# A helical minibinder against an LprI domain protein

The starting design is a 70-residue minibinder whose three helices rest against a largely helical surface of its target, the lysozyme inhibitor LprI N-terminal domain-containing protein from Hyphomicrobiales.

Target sequence: MMPRRAILTMVTAIALASASGAAWAGDYAPLNCHKASSPAEKTICSSYPLGQSEARMATLFSVATSLVAMGQRGDIQDAQRNWLASRDACGKDIGCLDAAYQRRIGALNNVIANIASHGPY

Starting binder: SEVNDKFAEFLEEFAKLSKELAKAGKYPKSWRKLIKKIKEFAENPENLTEEEFKEKLEEMKEALEEVKSS

A model of the two together, with the target as the first chain:
Amino acid sequence: MMPRRAILTMVTAIALASASGAAWAGDYAPLNCHKASSPAEKTICSSYPLGQSEARMATLFSVATSLVAMGQRGDIQDAQRNWLASRDACGKDIGCLDAAYQRRIGALNNVIANIASHGPY
Amino acid sequence: SEVNDKFAEFLEEFAKLSKELAKAGKYPKSWRKLIKKIKEFAENPENLTEEEFKEKLEEMKEALEEVKSS
């Protein structure tokens, strides 16, 4: 009878689940409006201008992550995850959401401009 | 929502194609055209109507198909 092994196994499983949070659904973009659950997500999915900003952001994120080396890709993905938390903290505030998208779009455009200056793309 | 689904499908195909071209080490001339179309869409579309947004998506899908057939 070894209850210590069972406890350790359950702790390990919980830690793995915690690392995988729901914010990782898909590939951090685009937002899946069929599964929108937070106030921010619902607001974006019901606002056509914010939906266009989501599409622009998701396009830039996909281009950036597809064109860079593995290390840069991880940095872009980490920044995306952190930005998603910021965006979701806006709640229903349209102005806050718009500013968040403009900020992220600007950052991703800078990444892509740097790629274009150094690669065959 | 239907437009969002089609847009997500486009991005998935783009990522797959990018991986395939990277593995092949060859980028057709049409690849640069596709990247330009995507950048133009992402950098400056202000307040597009739903119809205009669908048109932009179709333009990018056509450019993607041109790369696939190159």

The binder's Phe7, Leu11, Phe14, Ile38, Phe41 and Ala42 cover the target between Ala55 and Val63, while the loop leading into helix 3 hydrogen-bonds to target Tyr48 and Gln52. Nothing here is measured; every structure and outcome is computed. Each trial changes one binder residue in the best design so far, called the reference.

## Along helix 1

Ser18 hydrogen-bonds to the backbone of target Ser66. How does a binder differing only by Ser18 to Ala compare? Its predicted affinity is comparable, and Ser18 stays. Alanine only grazes Ser66, which suggests that the hydrogen bond contributes little.

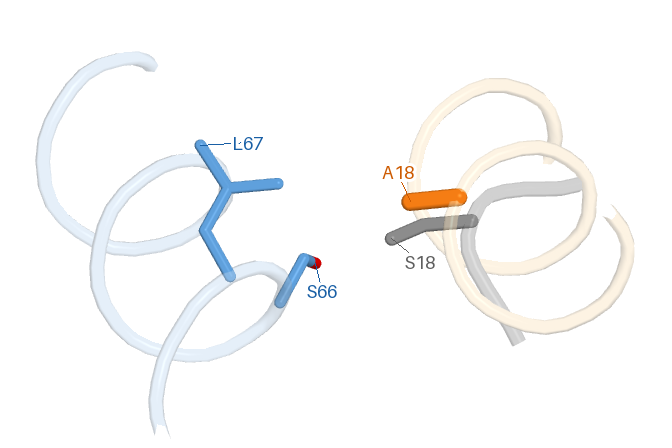
Ser18 to Ala near target Ser66 and Leu67, with the old side chain gray, the new one orange and the target's residues blue. Dashes in these pictures mark polar contacts in a single prediction; some don't hold up in repeat predictions, and the text doesn't count them.

Asn4 makes only faint contact with target Cys33. Is predicted binding gained or reduced with Asn4 to Phe? It is gained, and Phe4 enters the reference. The ring lies against target Tyr48, Gly51 and Gln52, and the binder shifts its position. Glycine has no side chain, so Gly51 probably leaves a hollow that a large, flat group can fill.

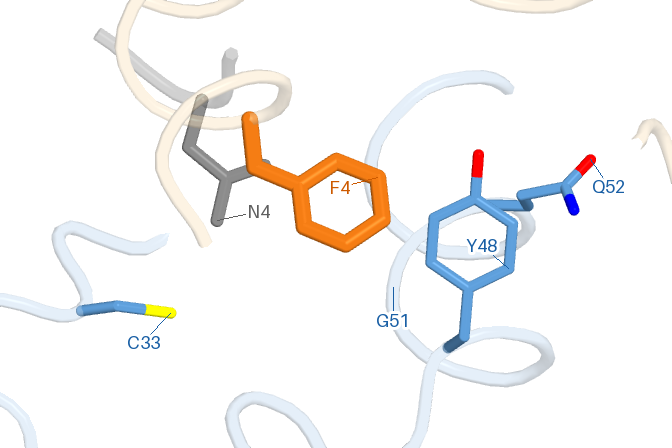
Asn4 to Phe, with target Cys33, Tyr48, Gly51 and Gln52.

Phe14 rests on target Ser62, Val63 and Ser66. Which way does computed affinity move with Phe14 to Leu? Downward, so Phe14 stays. Leucine only brushes Ser62 and Val63; although hydrophobic, it seems too small to cover this patch.

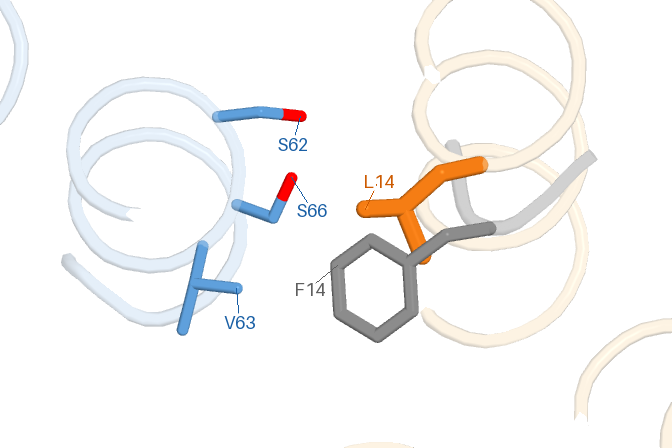
Phe14 to Leu, with target Ser62, Val63 and Ser66.

Imagine instead Phe14 to His, putting a different ring over that same patch. How does it compare? Predicted affinity is lower, and the reference stands. Histidine keeps contact with target Ser62 and Val63 but not Ser66. Taken with leucine, this suggests that the site favors the breadth of a large nonpolar ring.

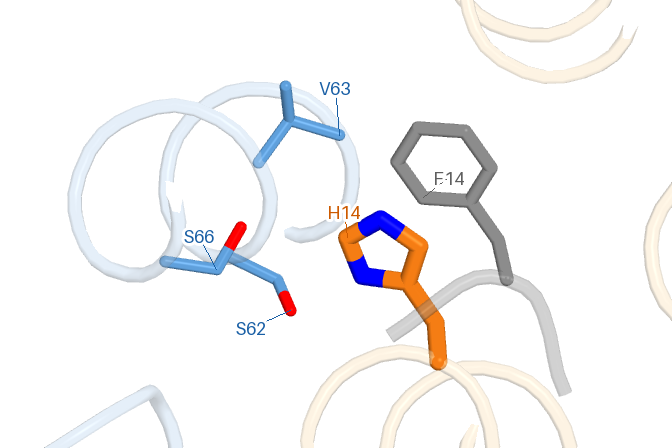
Phe14 to His, with target Ser62, Val63 and Ser66.

## Around target Val63 and Thr59

On helix 2, Lys39 leans against target Ile112. Does Lys39 to Gly gain or reduce modelled binding? It reduces it, and the change is dropped. Glycine has no lasting target contact, the binder shifts, and its Phe14 and Ser18 lose their contacts with target Ser66. Lost packing and glycine's tendency to loosen helices may both contribute.

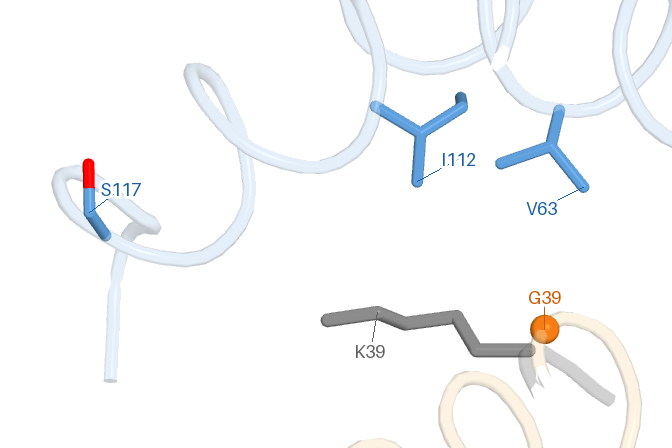
Lys39 to Gly, with target Val63, Ile112 and Ser117.

With lysine still against target Ile112, where does Lys39 to Leu move predicted affinity? Upward, and Leu39 is carried forward. Leucine touches target Val63 as well as Ile112, although binder Ile38 loses its own contact with Val63. A branched hydrocarbon probably suits these nonpolar residues better than a flexible, charged side chain.

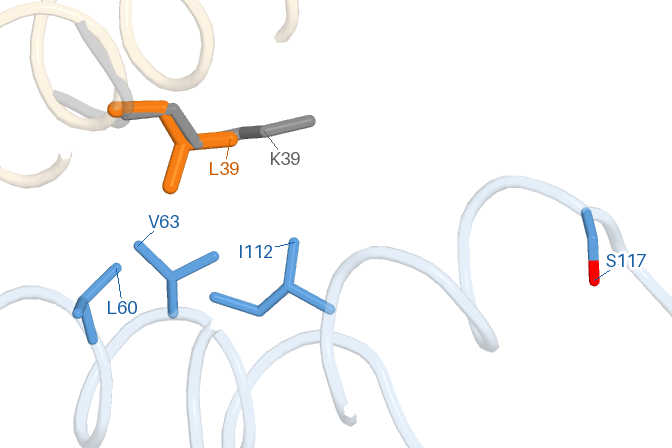
Lys39 to Leu, with target Leu60, Val63, Ile112 and Ser117.

Phe7, on helix 1, sits against target Ala55. How does a version with Phe7 to His compare? Its computed affinity is higher, and it becomes the reference. Histidine keeps the Ala55 contact and hydrogen-bonds to target Thr59, which binder Phe41 now also touches. The likely benefit is a polar partner for a hydroxyl in otherwise greasy surroundings.

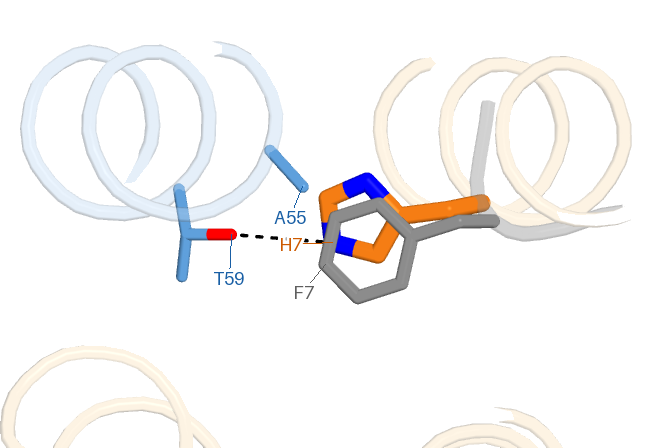
Phe7 to His, with target Ala55 and Thr59.

## Facing target Gln52 and Arg56

Leu48, in the loop before helix 3, hydrogen-bonds to target Gln52 through its backbone. Is binding expected to be gained or reduced with Leu48 to Phe? Neither; it is about the same, and Leu48 stays. The backbone bond survives, as it needs no particular side chain. Binder Asn47 picks up contacts with target Gln52 and Arg56, without evident benefit.

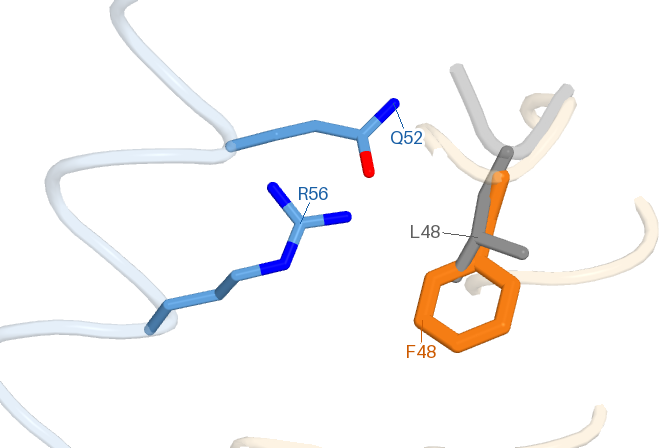
Leu48 to Phe, with target Gln52 and Arg56.

Pro45, near the end of helix 2, has no consistent contact with the target. In which direction does Pro45 to Val take modelled affinity? Upward, so Val45 joins the reference. Valine lies against target Arg56, and its backbone hydrogen-bonds to target Gln52. Binder Glu46 also settles against Arg56, and binder Asp5 gains contacts with target Cys33 and His34, while some contacts elsewhere lapse. Removing proline's rigid ring may let this end of the helix fit more closely.

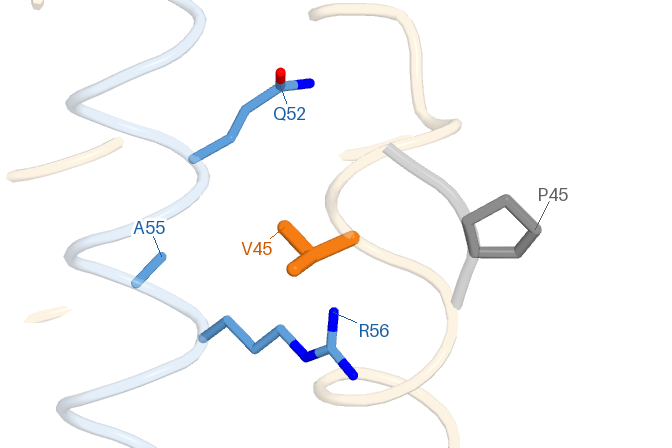
Pro45 to Val, with the old binder laid onto the new pose beside target Gln52, Ala55 and Arg56.

## Along the target helix from Leu67 to Ala55

Trp31, early in helix 2, just grazes target Leu67. How does a binder with Trp31 to Val compare? Its predicted affinity is lower, so Trp31 stays. Valine makes no stable target contact, and binder Asp5 loses its hydrogen bond to the backbone of target His34. The local contacts hardly explain the result; tryptophan may help support the binder's own fold.

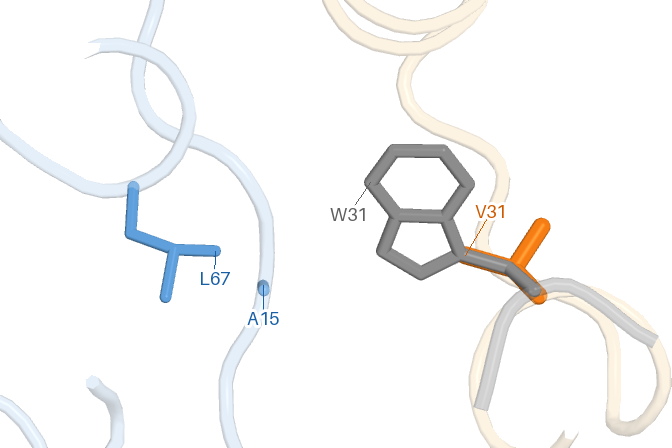
Trp31 to Val, with target Ala15 and Leu67.

One turn along, Ile35 also only brushes target Leu67. Is computed binding gained or reduced with Ile35 to Leu? Neither, and Ile35 remains. Leucine makes the same faint contact, so the branching of this peripheral side chain seems unimportant.

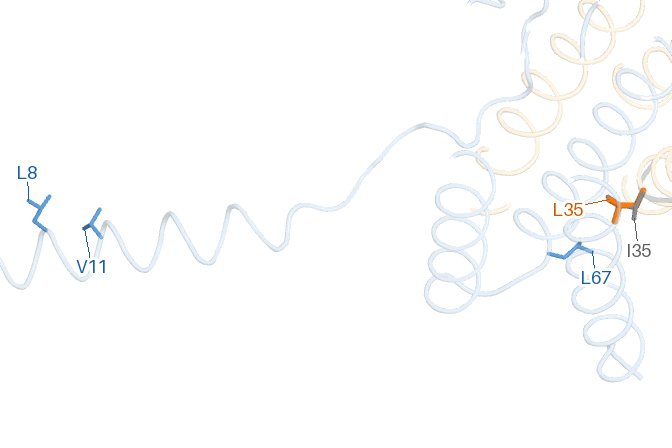
Ile35 to Leu, with target Leu8, Val11 and Leu67.

Ile38, further along helix 2, touches target Val63. Which way does Ile38 to Thr move predicted affinity? It stays roughly put, and the reference keeps Ile38. Threonine also touches Val63, perhaps because it shares isoleucine's branching close to the backbone.

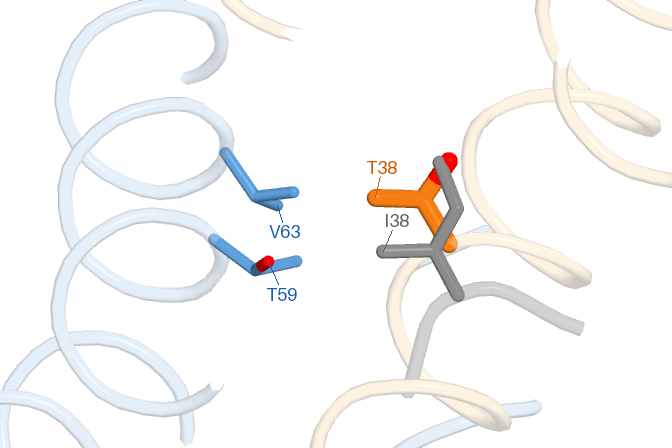
Ile38 to Thr, with target Thr59 and Val63.

On helix 1, His7 contacts target Ala55 and hydrogen-bonds to Thr59. How does the reversal, His7 to Phe, compare with the present reference? Modelled affinity is lower, and His7 is retained. Phenylalanine still meets Ala55 but cannot form the hydrogen bond, and binder Asp5 loses its packing against target Cys33. This supports the inference that Thr59 favors a polar partner.

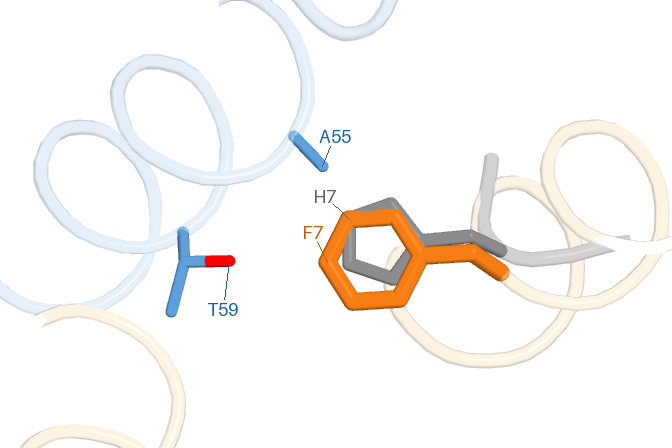
His7 to Phe, with target Ala55 and Thr59.

## The rim of the interface

Thr49, in the loop before helix 3, scarcely reaches target Tyr48. Does Thr49 to Ser gain or reduce predicted binding? It leaves it about unchanged, so Thr49 stays. Serine's contact is just as slight, suggesting that threonine's methyl group does little here. Binder Ser18 regains a hydrogen bond to target Ser66, to no clear effect.

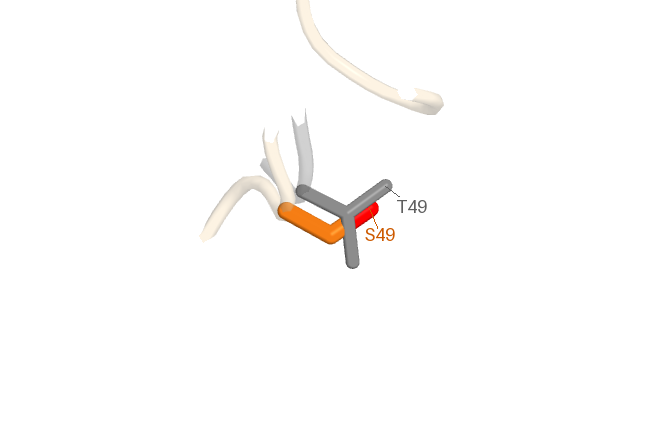
Thr49 to Ser, with no target residue near enough to be drawn.

Glu46, at the end of helix 2, lies against target Arg56 and forms a salt bridge with it. Where does computed affinity go with Glu46 to Tyr? Essentially nowhere, and Glu46 is kept. Tyrosine spreads over target Gln52, Ser53 and Arg56 and hydrogen-bonds to Ser53 and Gln102, while the binder's loop gains backbone bonds to target Tyr48. These additions may simply offset the lost salt bridge.

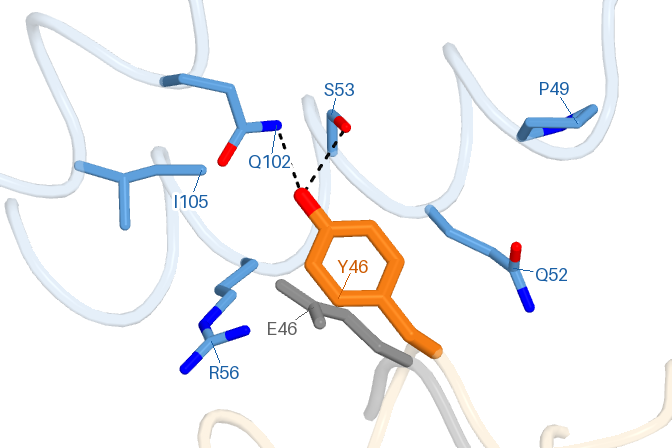
Glu46 to Tyr, with target Pro49, Gln52, Ser53, Arg56, Gln102 and Ile105.

Ala22, on helix 1, makes no regular contact with the target. How does a version with Ala22 to Lys compare? Its predicted affinity is comparable, and Ala22 stays. Lysine hydrogen-bonds to the backbone of target Ser66 but brings its positive charge near target Arg73, so repulsion may cancel the benefit.

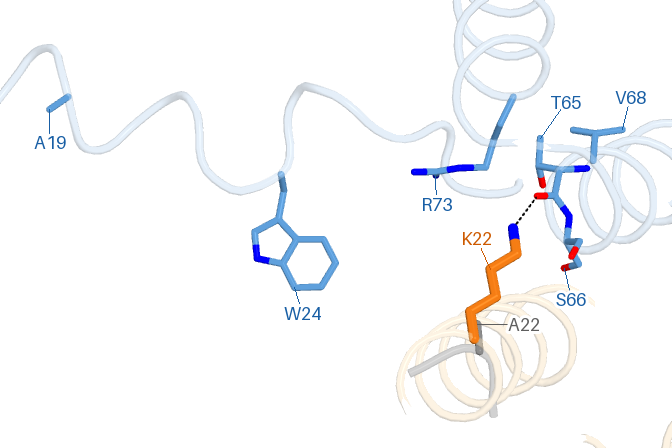
Ala22 to Lys, with target Ala19, Trp24, Thr65, Ser66, Val68 and Arg73.

## The interface as a whole

The best design combines Asn4 to Phe, Phe7 to His, Lys39 to Leu and Pro45 to Val, and is predicted to bind far better than the start.

Its sequence: SEVFDKHAEFLEEFAKLSKELAKAGKYPKSWRKLIKKILEFAENVENLTEEEFKEKLEEMKEALEEVKSS

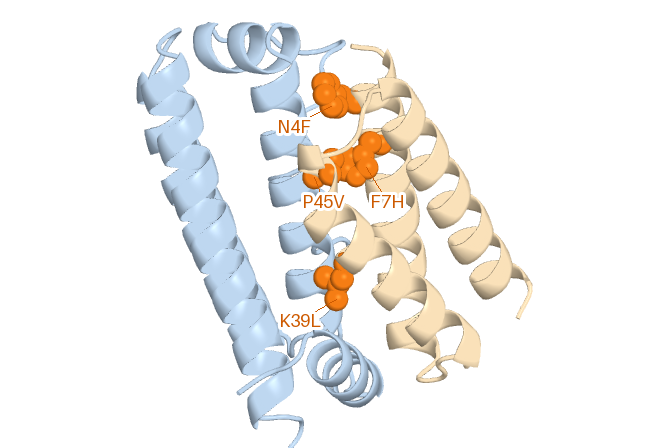
The whole final complex, with the target pale blue, the binder pale orange and the side chains that differ from the start as orange spheres.

What does this target want from a binder? The predictions favor large nonpolar rings at binder position 4, over target Tyr48, Gly51 and Gln52, and at position 14, over target Ser62, Val63 and Ser66. Between them, they favor histidine at position 7 as a hydrogen-bond partner for target Thr59, which the unvaried binder residues Leu11 and Ala42 also cover. On helix 2 they favor leucine at 39, bridging target Val63 and Ile112, and valine over proline at 45, beside target Arg56.

Substitutions at binder positions 18, 22, 35, 38, 46, 48 and 49 make little computed difference, even when they add hydrogen bonds. The predictions argue against a smaller side chain at 14, glycine at 39, valine in place of Trp31, and a ring at 7 that offers target Thr59 no hydrogen bond.